Minibinder mutations against YwnH

The target was the putative phosphinothricin acetyltransferase YwnH from Bacillota.

Target sequence: MEIRLVEERDYLRVLEILNESIAARKFTAQLSPATMEMRKDWFIHHSAPRHPMYVAEVDGKVVGWVTLTEFRAGREGFRFTSEISYYLDSHFHRQGIGSMLMQRAIEAAREIGFKNLVAVVFDTNISSRKLVKKHGFRLWGHMPEAVDIDGNLIGCDYWGLKIEK

Starting minibinder: SEEAERVLDELFEAMSIQLERIIAFKRATGVKSFNPDVYAAAASSSNSPEIRARGEQLRRDQEESAELVRRYQELKAAQ

Co-folded model of the target and the binder:
Amino acid sequence: MEIRLVEERDYLRVLEILNESIAARKFTAQLSPATMEMRKDWFIHHSAPRHPMYVAEVDGKVVGWVTLTEFRAGREGFRFTSEISYYLDSHFHRQGIGSMLMQRAIEAAREIGFKNLVAVVFDTNISSRKLVKKHGFRLWGHMPEAVDIDGNLIGCDYWGLKIEK
Amino acid sequence: SEEAERVLDELFEAMSIQLERIIAFKRATGVKSFNPDVYAAAASSSNSPEIRARGEQLRRDQEESAELVRRYQELKAAQ
């Protein structure tokens, strides 16, 4: 198992994993399937050193990924705060891959010079809550019923990590 | 370079078509895996000539995008 920077050859697998999560209706507020057209600029954005994407590769196949993204782009006061997002192929849950992706992203954030990470997590997403808590994130904010998933109202938690050094 | 940018655009177009065909294949076959080897096995073992043809197209799609990746990486390395 290897964690590495994303390459162009991975882009299709990245979207397949994202689309699995969208279809599951419990991990992301995106409801429409991701298309390559919609995500072209997103991939280009994550080719920049300040906004990396890492993939987890098992037996030559990408099974998960993590990104660092601008938090509230265009708001310069947030320039040292990054949003962390991660997704796994459902067949590879509970194998420690999420923790390894999280750890690599935290290390990258420190190397880049970010002072804060924010993970935005549905309040019903028990697994993601456990993962961020394991890595030292604390609850910084809660938006009750901010997300409407097919008529089901779900709260949204902002988990924050202060990056020391 | 301008040529590298054009090849990257071509790669995105190729992958867009490939993704659409993967989705159509999964809908037609019920295959839920993201593993291309599973697509190939499902296609080659099918009694449907249509499903076998879709599998062959997916293989060609993968070969085409892999070639575009190689061209793009070569152009980048030349910079």

All structures and outcomes here were computed predictions, with no measured affinities behind them.

Round 1. Binder Phe34, a loop residue lying against target Glu16 and Glu20, was mutated to His. The variant ranked about level with the starting design, which remained the incumbent. His34 touched target Arg13 and Glu16. Elsewhere, binder Lys26 gained a salt bridge to target Glu16, while binder Leu19 left target Leu12. These gains and losses may have offset one another.

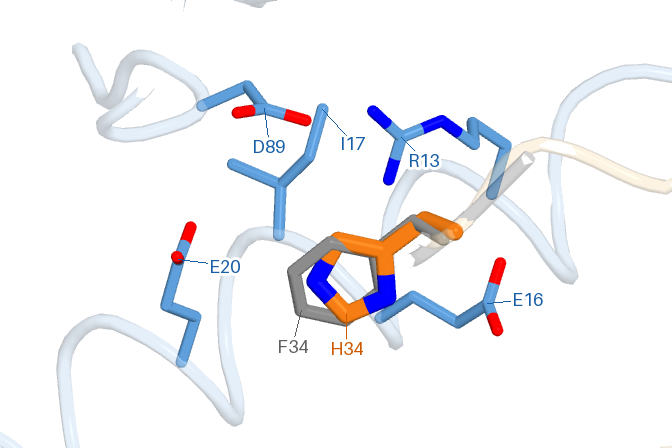
Phe34 to His, with the old side chain in gray, the new one in orange, and target residues including Arg13, Glu16 and Glu20 in blue. Throughout, dashed lines are the polar contacts of just the one model drawn; the description keeps to bonds found in a majority of the models.

Round 2. Asn35 to Ile replaced a binder loop residue that hydrogen-bonded to target Lys61. Predicted binding hardly changed, and the incumbent stayed. Ile35 rested against target Arg13 and Lys61, but binder Asp37 lost its salt bridge to Lys61, and binder Ile22 and Phe34 lost contact with target Leu12 and Glu20, respectively. The new packing perhaps only compensated for those losses.

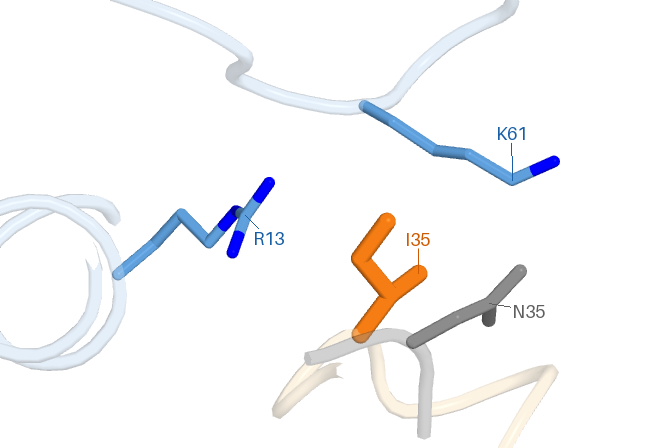
Asn35 to Ile, beside target Arg13 and Lys61.

Round 3. In the binder's first helix, Ile22, which sat against target Leu12, became Trp. This design scored far below the incumbent and was dropped. It could not be placed reliably on the target, so its contacts were unknown. A plausible explanation was that the bulky indole did not fit the space beside Leu12.

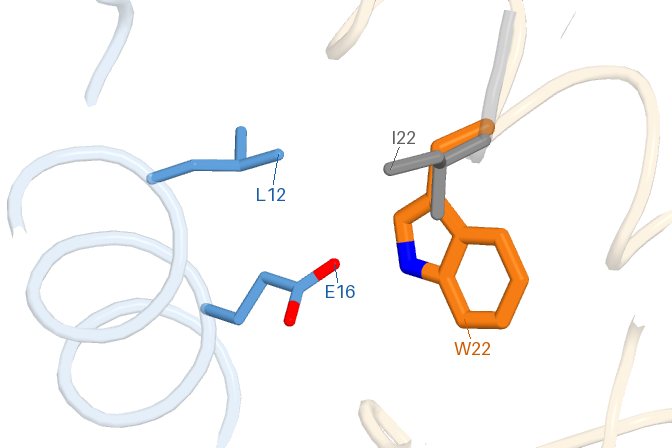
Ile22 to Trp, overlaid on the earlier design's pose, with target Leu12 and Glu16.

Round 4. Binder Asn35, the loop's hydrogen-bond partner for target Lys61, was changed to Asp. The mutation was predicted to strengthen binding, and the variant became the incumbent. Asp35 formed a salt bridge with Lys61, and binder Leu19 picked up a contact with target Leu15. Asp has nearly the shape of Asn but carries a negative charge, and its attraction to the lysine probably outweighed any repulsion from nearby target Asp89.

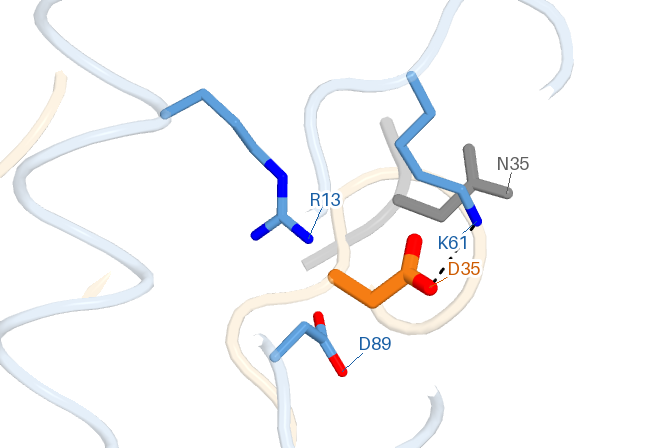
Asn35 to Asp, with target Arg13, Lys61 and Asp89.

Round 5. Lys76 to Gly altered a residue in the binder's third helix that formed a salt bridge with target Glu8. The design ranked far lower than the incumbent. Gly76 had no lasting contact with the target, the pose shifted, and binder Pro36 came away from target Arg13. Besides removing the charge pair, glycine may have loosened the helix through its flexible backbone.

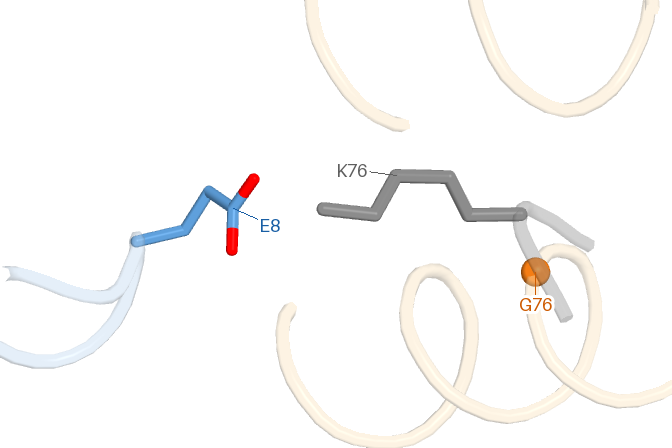
Lys76 to Gly, shown with target Glu8.

Round 6. The same binder Lys76, paired with target Glu8, was mutated to Glu. Binding was predicted to weaken, so Lys was retained. Glu76 made no stable target contact, and the other contacts were unchanged. Glutamate suits a helix, but it cannot form a salt bridge with another acid, which likely accounted for the drop.

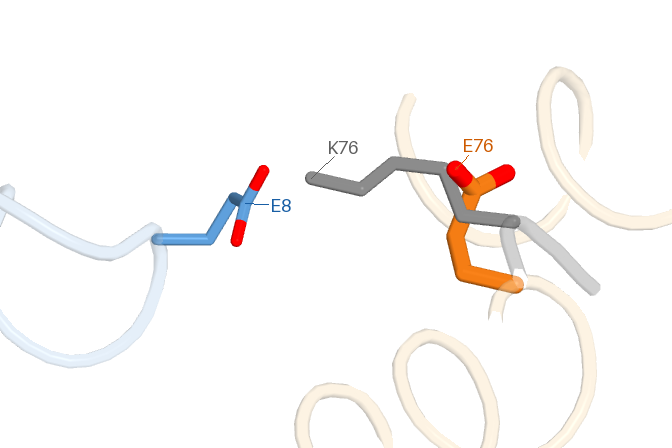
Lys76 to Glu, shown with target Glu8.

Round 7. Binder Ala14, in the first helix and without a steady target contact, became Glu. The variant scored about the same as the incumbent and was not adopted. Glu14 did not engage the target either, suggesting that this position lay far enough from the interface to accept a larger, charged side chain.

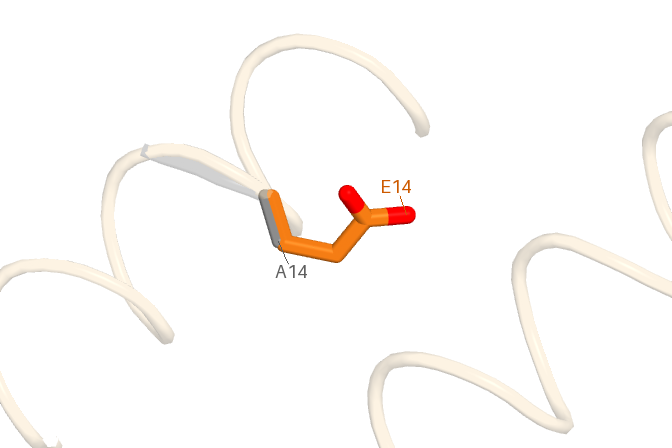
Ala14 to Glu, with no target residue near enough to draw.

Round 8. Ile22 to Ala shortened the binder's first-helix side chain that met target Leu12. The result ranked lower than the incumbent. Ala22 no longer kept contact with the target. Its methyl group was presumably too short to cover the leucine, giving up the benefit of shielding two hydrophobic surfaces from water.

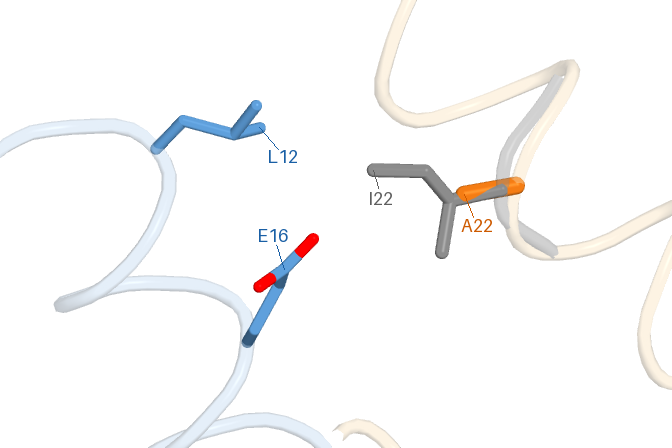
Ile22 to Ala, with target Leu12 and Glu16.

Round 9. Binder Ile22, still packed against target Leu12 in the incumbent, was replaced by Met. The mutation was predicted to weaken binding and was set aside. Met22 only grazed Leu12, and the pose shifted. Binder Met15 reached target Leu12, but binder Leu19 lost target Leu15, and binder Phe34 lost target Asn19 and Glu20. Together with Trp and Ala, this suggested that the site depended on the compact, branched shape of isoleucine as well as its hydrophobicity.

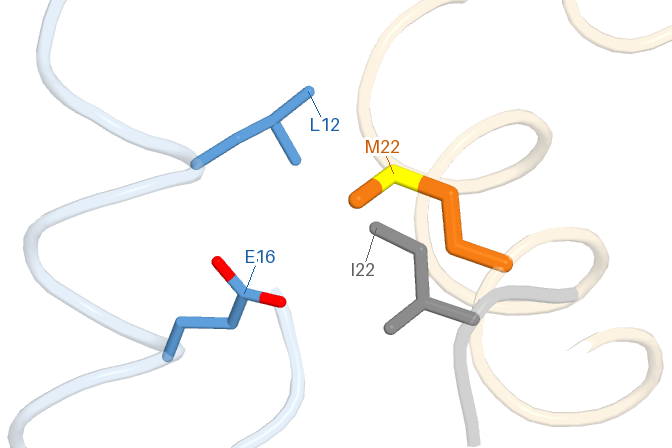
Ile22 to Met, with target Leu12 and Glu16.

Round 10. Phe34 to Ser changed the binder loop residue that lay against target Glu16, Asn19 and Glu20 and made a backbone hydrogen bond to target Arg13. The ranking was essentially unchanged, and Phe stayed. Ser34 kept the backbone bond and the Glu16 and Glu20 contacts, adding hydrogen bonds to target Arg13 and Asp89. Binder Ile22 and Tyr39 also gained packing against Glu16. The new contacts apparently stood in for the aromatic ring on this polar surface.

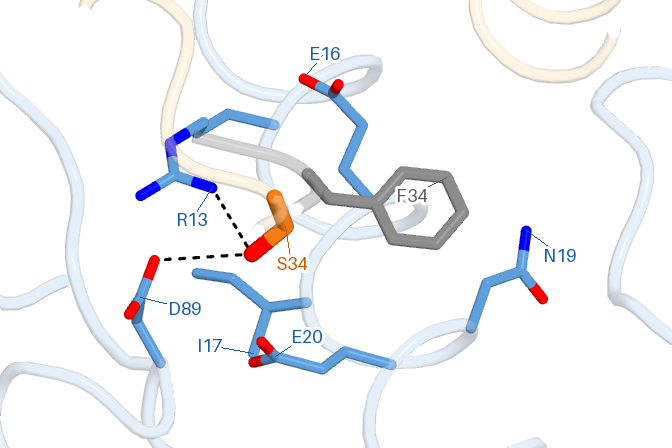
Phe34 to Ser, among target Arg13, Glu16, Asn19, Glu20 and Asp89.

Round 11. Binder Lys76, the third-helix salt-bridge partner of target Glu8, was mutated to Gln. This variant scored below the incumbent. Gln76 held no persistent contact with the target. Because a neutral, helix-compatible residue also fell short, the positive charge seemed to be what lysine contributed in this design.

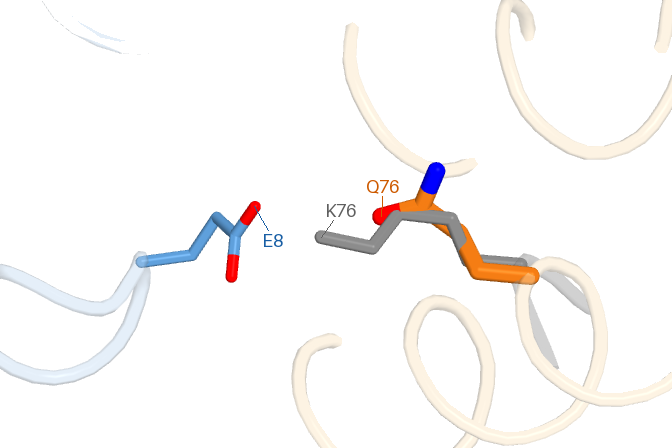
Lys76 to Gln, shown with target Glu8.

Round 12. Gln73 to Phe replaced a residue in the binder's third helix that hydrogen-bonded to target Glu8. Predicted binding weakened sharply. Phe73 merely brushed Glu8, and the salt bridge from binder Lys76 to that residue disappeared too. A phenyl ring cannot replace the amide's hydrogen bond to a carboxylate, and losing both polar interactions together probably made the mutation so costly.

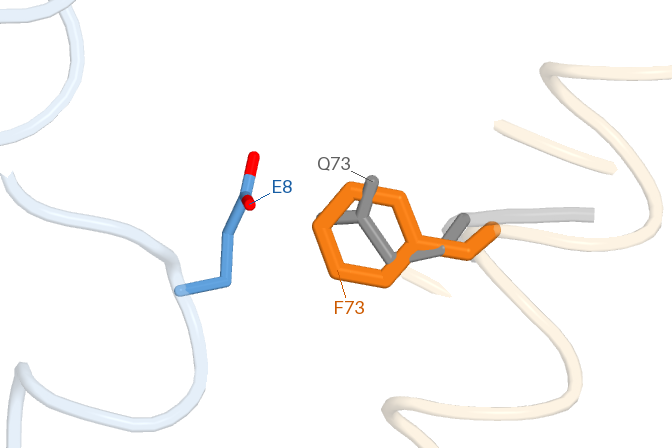
Gln73 to Phe, beside target Glu8.

Round 13. Binder Phe34, with its backbone bond to target Arg13 and its packing against target Glu16, Asn19 and Glu20, became Arg. The design scored far below the incumbent. Arg34 formed salt bridges with target Glu20 and Asp89, but it also brought a positive charge close to Arg13, and binder Pro36 lost its contact with that arginine. Since His and Ser had been tolerated, repulsion and disturbance of the loop were likelier causes than loss of the phenyl ring.

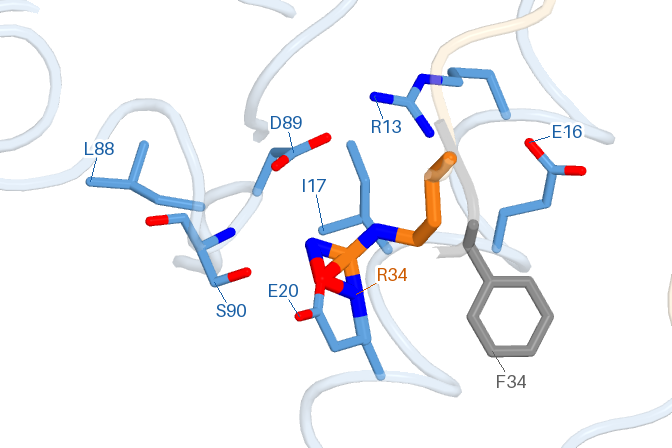
Phe34 to Arg, among target Arg13, Glu16, Glu20 and Asp89.

Round 14. In the binder's first helix, Ser16, which rested on target Met36, was changed to Lys. The variant ranked far lower, leaving the incumbent in place. The binder adopted a different pose, in which Lys16 lay against target Leu12. A long, charged side chain may have been impossible to accommodate where the small serine had approached the methionine.

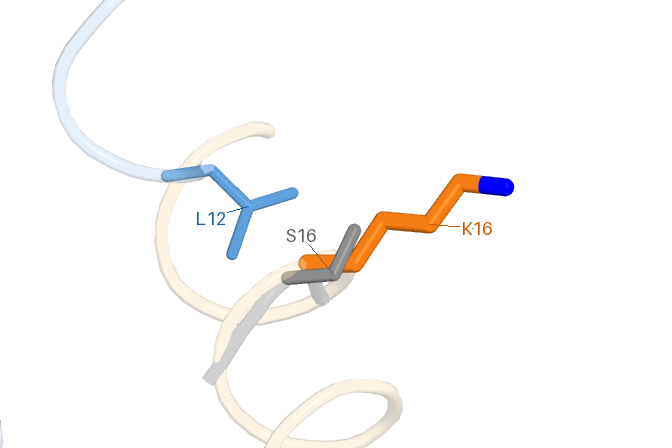
Ser16 to Lys, with the old binder overlaid on the new pose and target Leu12 drawn.

Round 15. Lys26 to Val altered a binder residue in the first helix that had no steady target contact. The design scored above the incumbent and replaced it. Val26 did not engage the target either, but binder Leu8 now met target Glu8, and binder Ile23 met target Pro33. Binder Phe12 lost target Phe43, and the salt bridges from binder Asp9 to target Lys40 and from binder Lys76 to target Glu8 were lost. A subtle resettling of the helix may have helped, although the contacts did not clearly explain the gain.

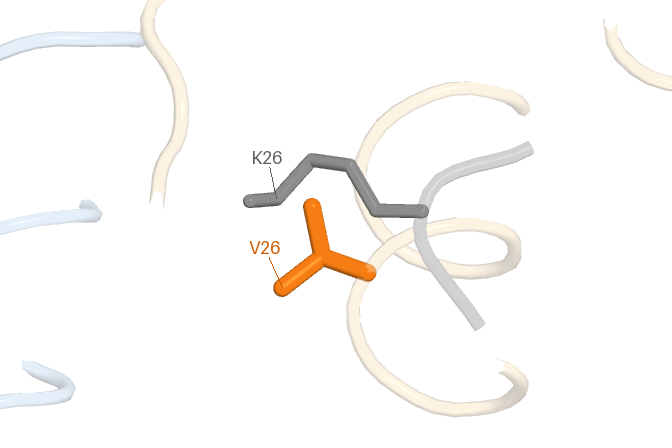
Lys26 to Val, with no target residue close enough to show.

Round 16. Binder Phe12, packed from the first helix against target Tyr11 and Met36, was mutated to Tyr. The two designs ranked about equally, and Phe was kept. Tyr12 retained Tyr11 but exchanged Met36 for target Glu8. The shared aromatic ring probably preserved the main packing, with no net benefit from the hydroxyl.

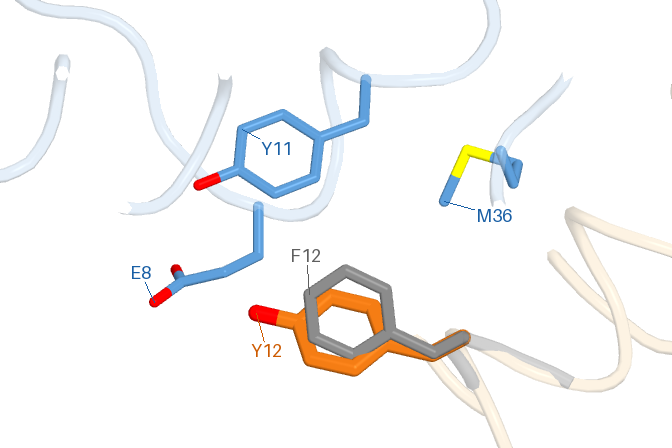
Phe12 to Tyr, with target Glu8, Tyr11 and Met36.

Round 17. Ala28 to Glu changed a position in the binder's first helix that lacked any stable target contact. The variant ranked higher and was carried forward as the incumbent. Glu28 also stayed out of contact. Elsewhere, binder Asp9 regained its salt bridge to target Lys40, binder Tyr39 packed against target Glu16, and binder Leu8 left target Glu8. The benefit was presumably indirect, perhaps through the binder's charge or helix geometry, but the contacts did not establish a cause.

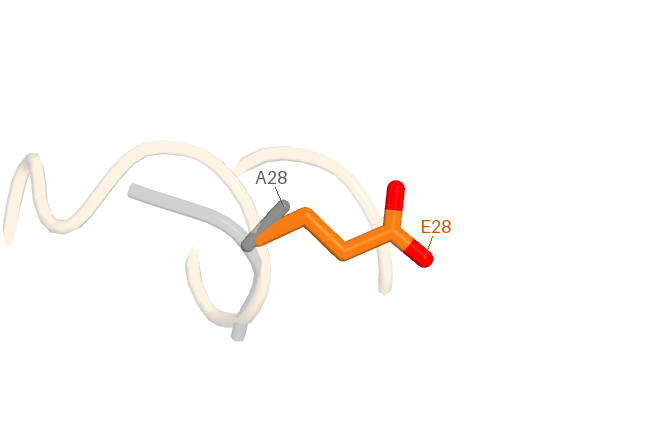
Ala28 to Glu, with no target residue within drawing distance.

Round 18. Binder Asp37, which formed a salt bridge from the second helix to target Lys61, became Ile. The mutation was predicted to weaken binding and was not kept. Ile37 made only glancing contact with Lys61. The lost charge pair was the likely cause, suggesting that binder Asp35 had not made a second acid beside this lysine redundant.

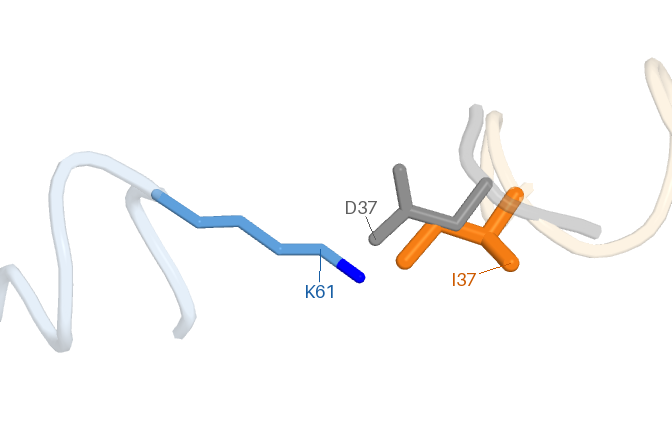
Asp37 to Ile, beside target Lys61.

The best design was the incumbent from round 17, carrying Asn35 to Asp, Lys26 to Val and Ala28 to Glu. It ranked far higher than the starting design, and its interface was predicted with confidence.

Final sequence: SEEAERVLDELFEAMSIQLERIIAFVRETGVKSFDPDVYAAAASSSNSPEIRARGEQLRRDQEESAELVRRYQELKAAQ

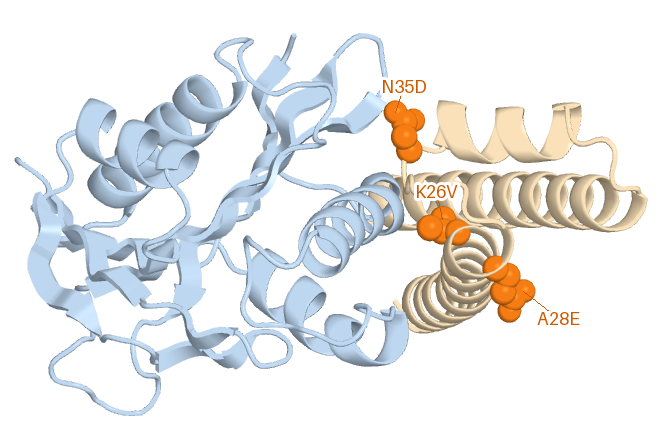
The final complex, with the target in pale blue, the binder in pale orange, and the mutated side chains Val26, Glu28 and Asp35 as orange spheres.

Overall, the predictions favored a hydrophobic face on the binder's first helix, where Phe12, Met15, Leu19, Ile22 and Ile23 covered target Tyr11, Leu12, Leu15, Pro33 and Met36. Of these binder positions, only 12 and 22 were varied: the former accepted Phe or Tyr, and the latter preferred Ile. Small Ser at binder position 16 fared much better than Lys. Val26 and Glu28 helped without steady target contacts of their own.

Around that face, the predictions favored complementary polar groups, especially acids at binder positions 35 and 37 for target Lys61. Binder position 34 accepted Phe, His or Ser. Binder Gln73 and Lys76 outranked their replacements near target Glu8, although neither contact persisted in the final model, so their value may depend on the pose. The binder changes to avoid, by these predictions, were Trp, Ala or Met at 22, Lys at 16, Arg at 34, hydrophobic replacements for the polar residues at 37 and 73, and the loss of Lys76, above all to glycine.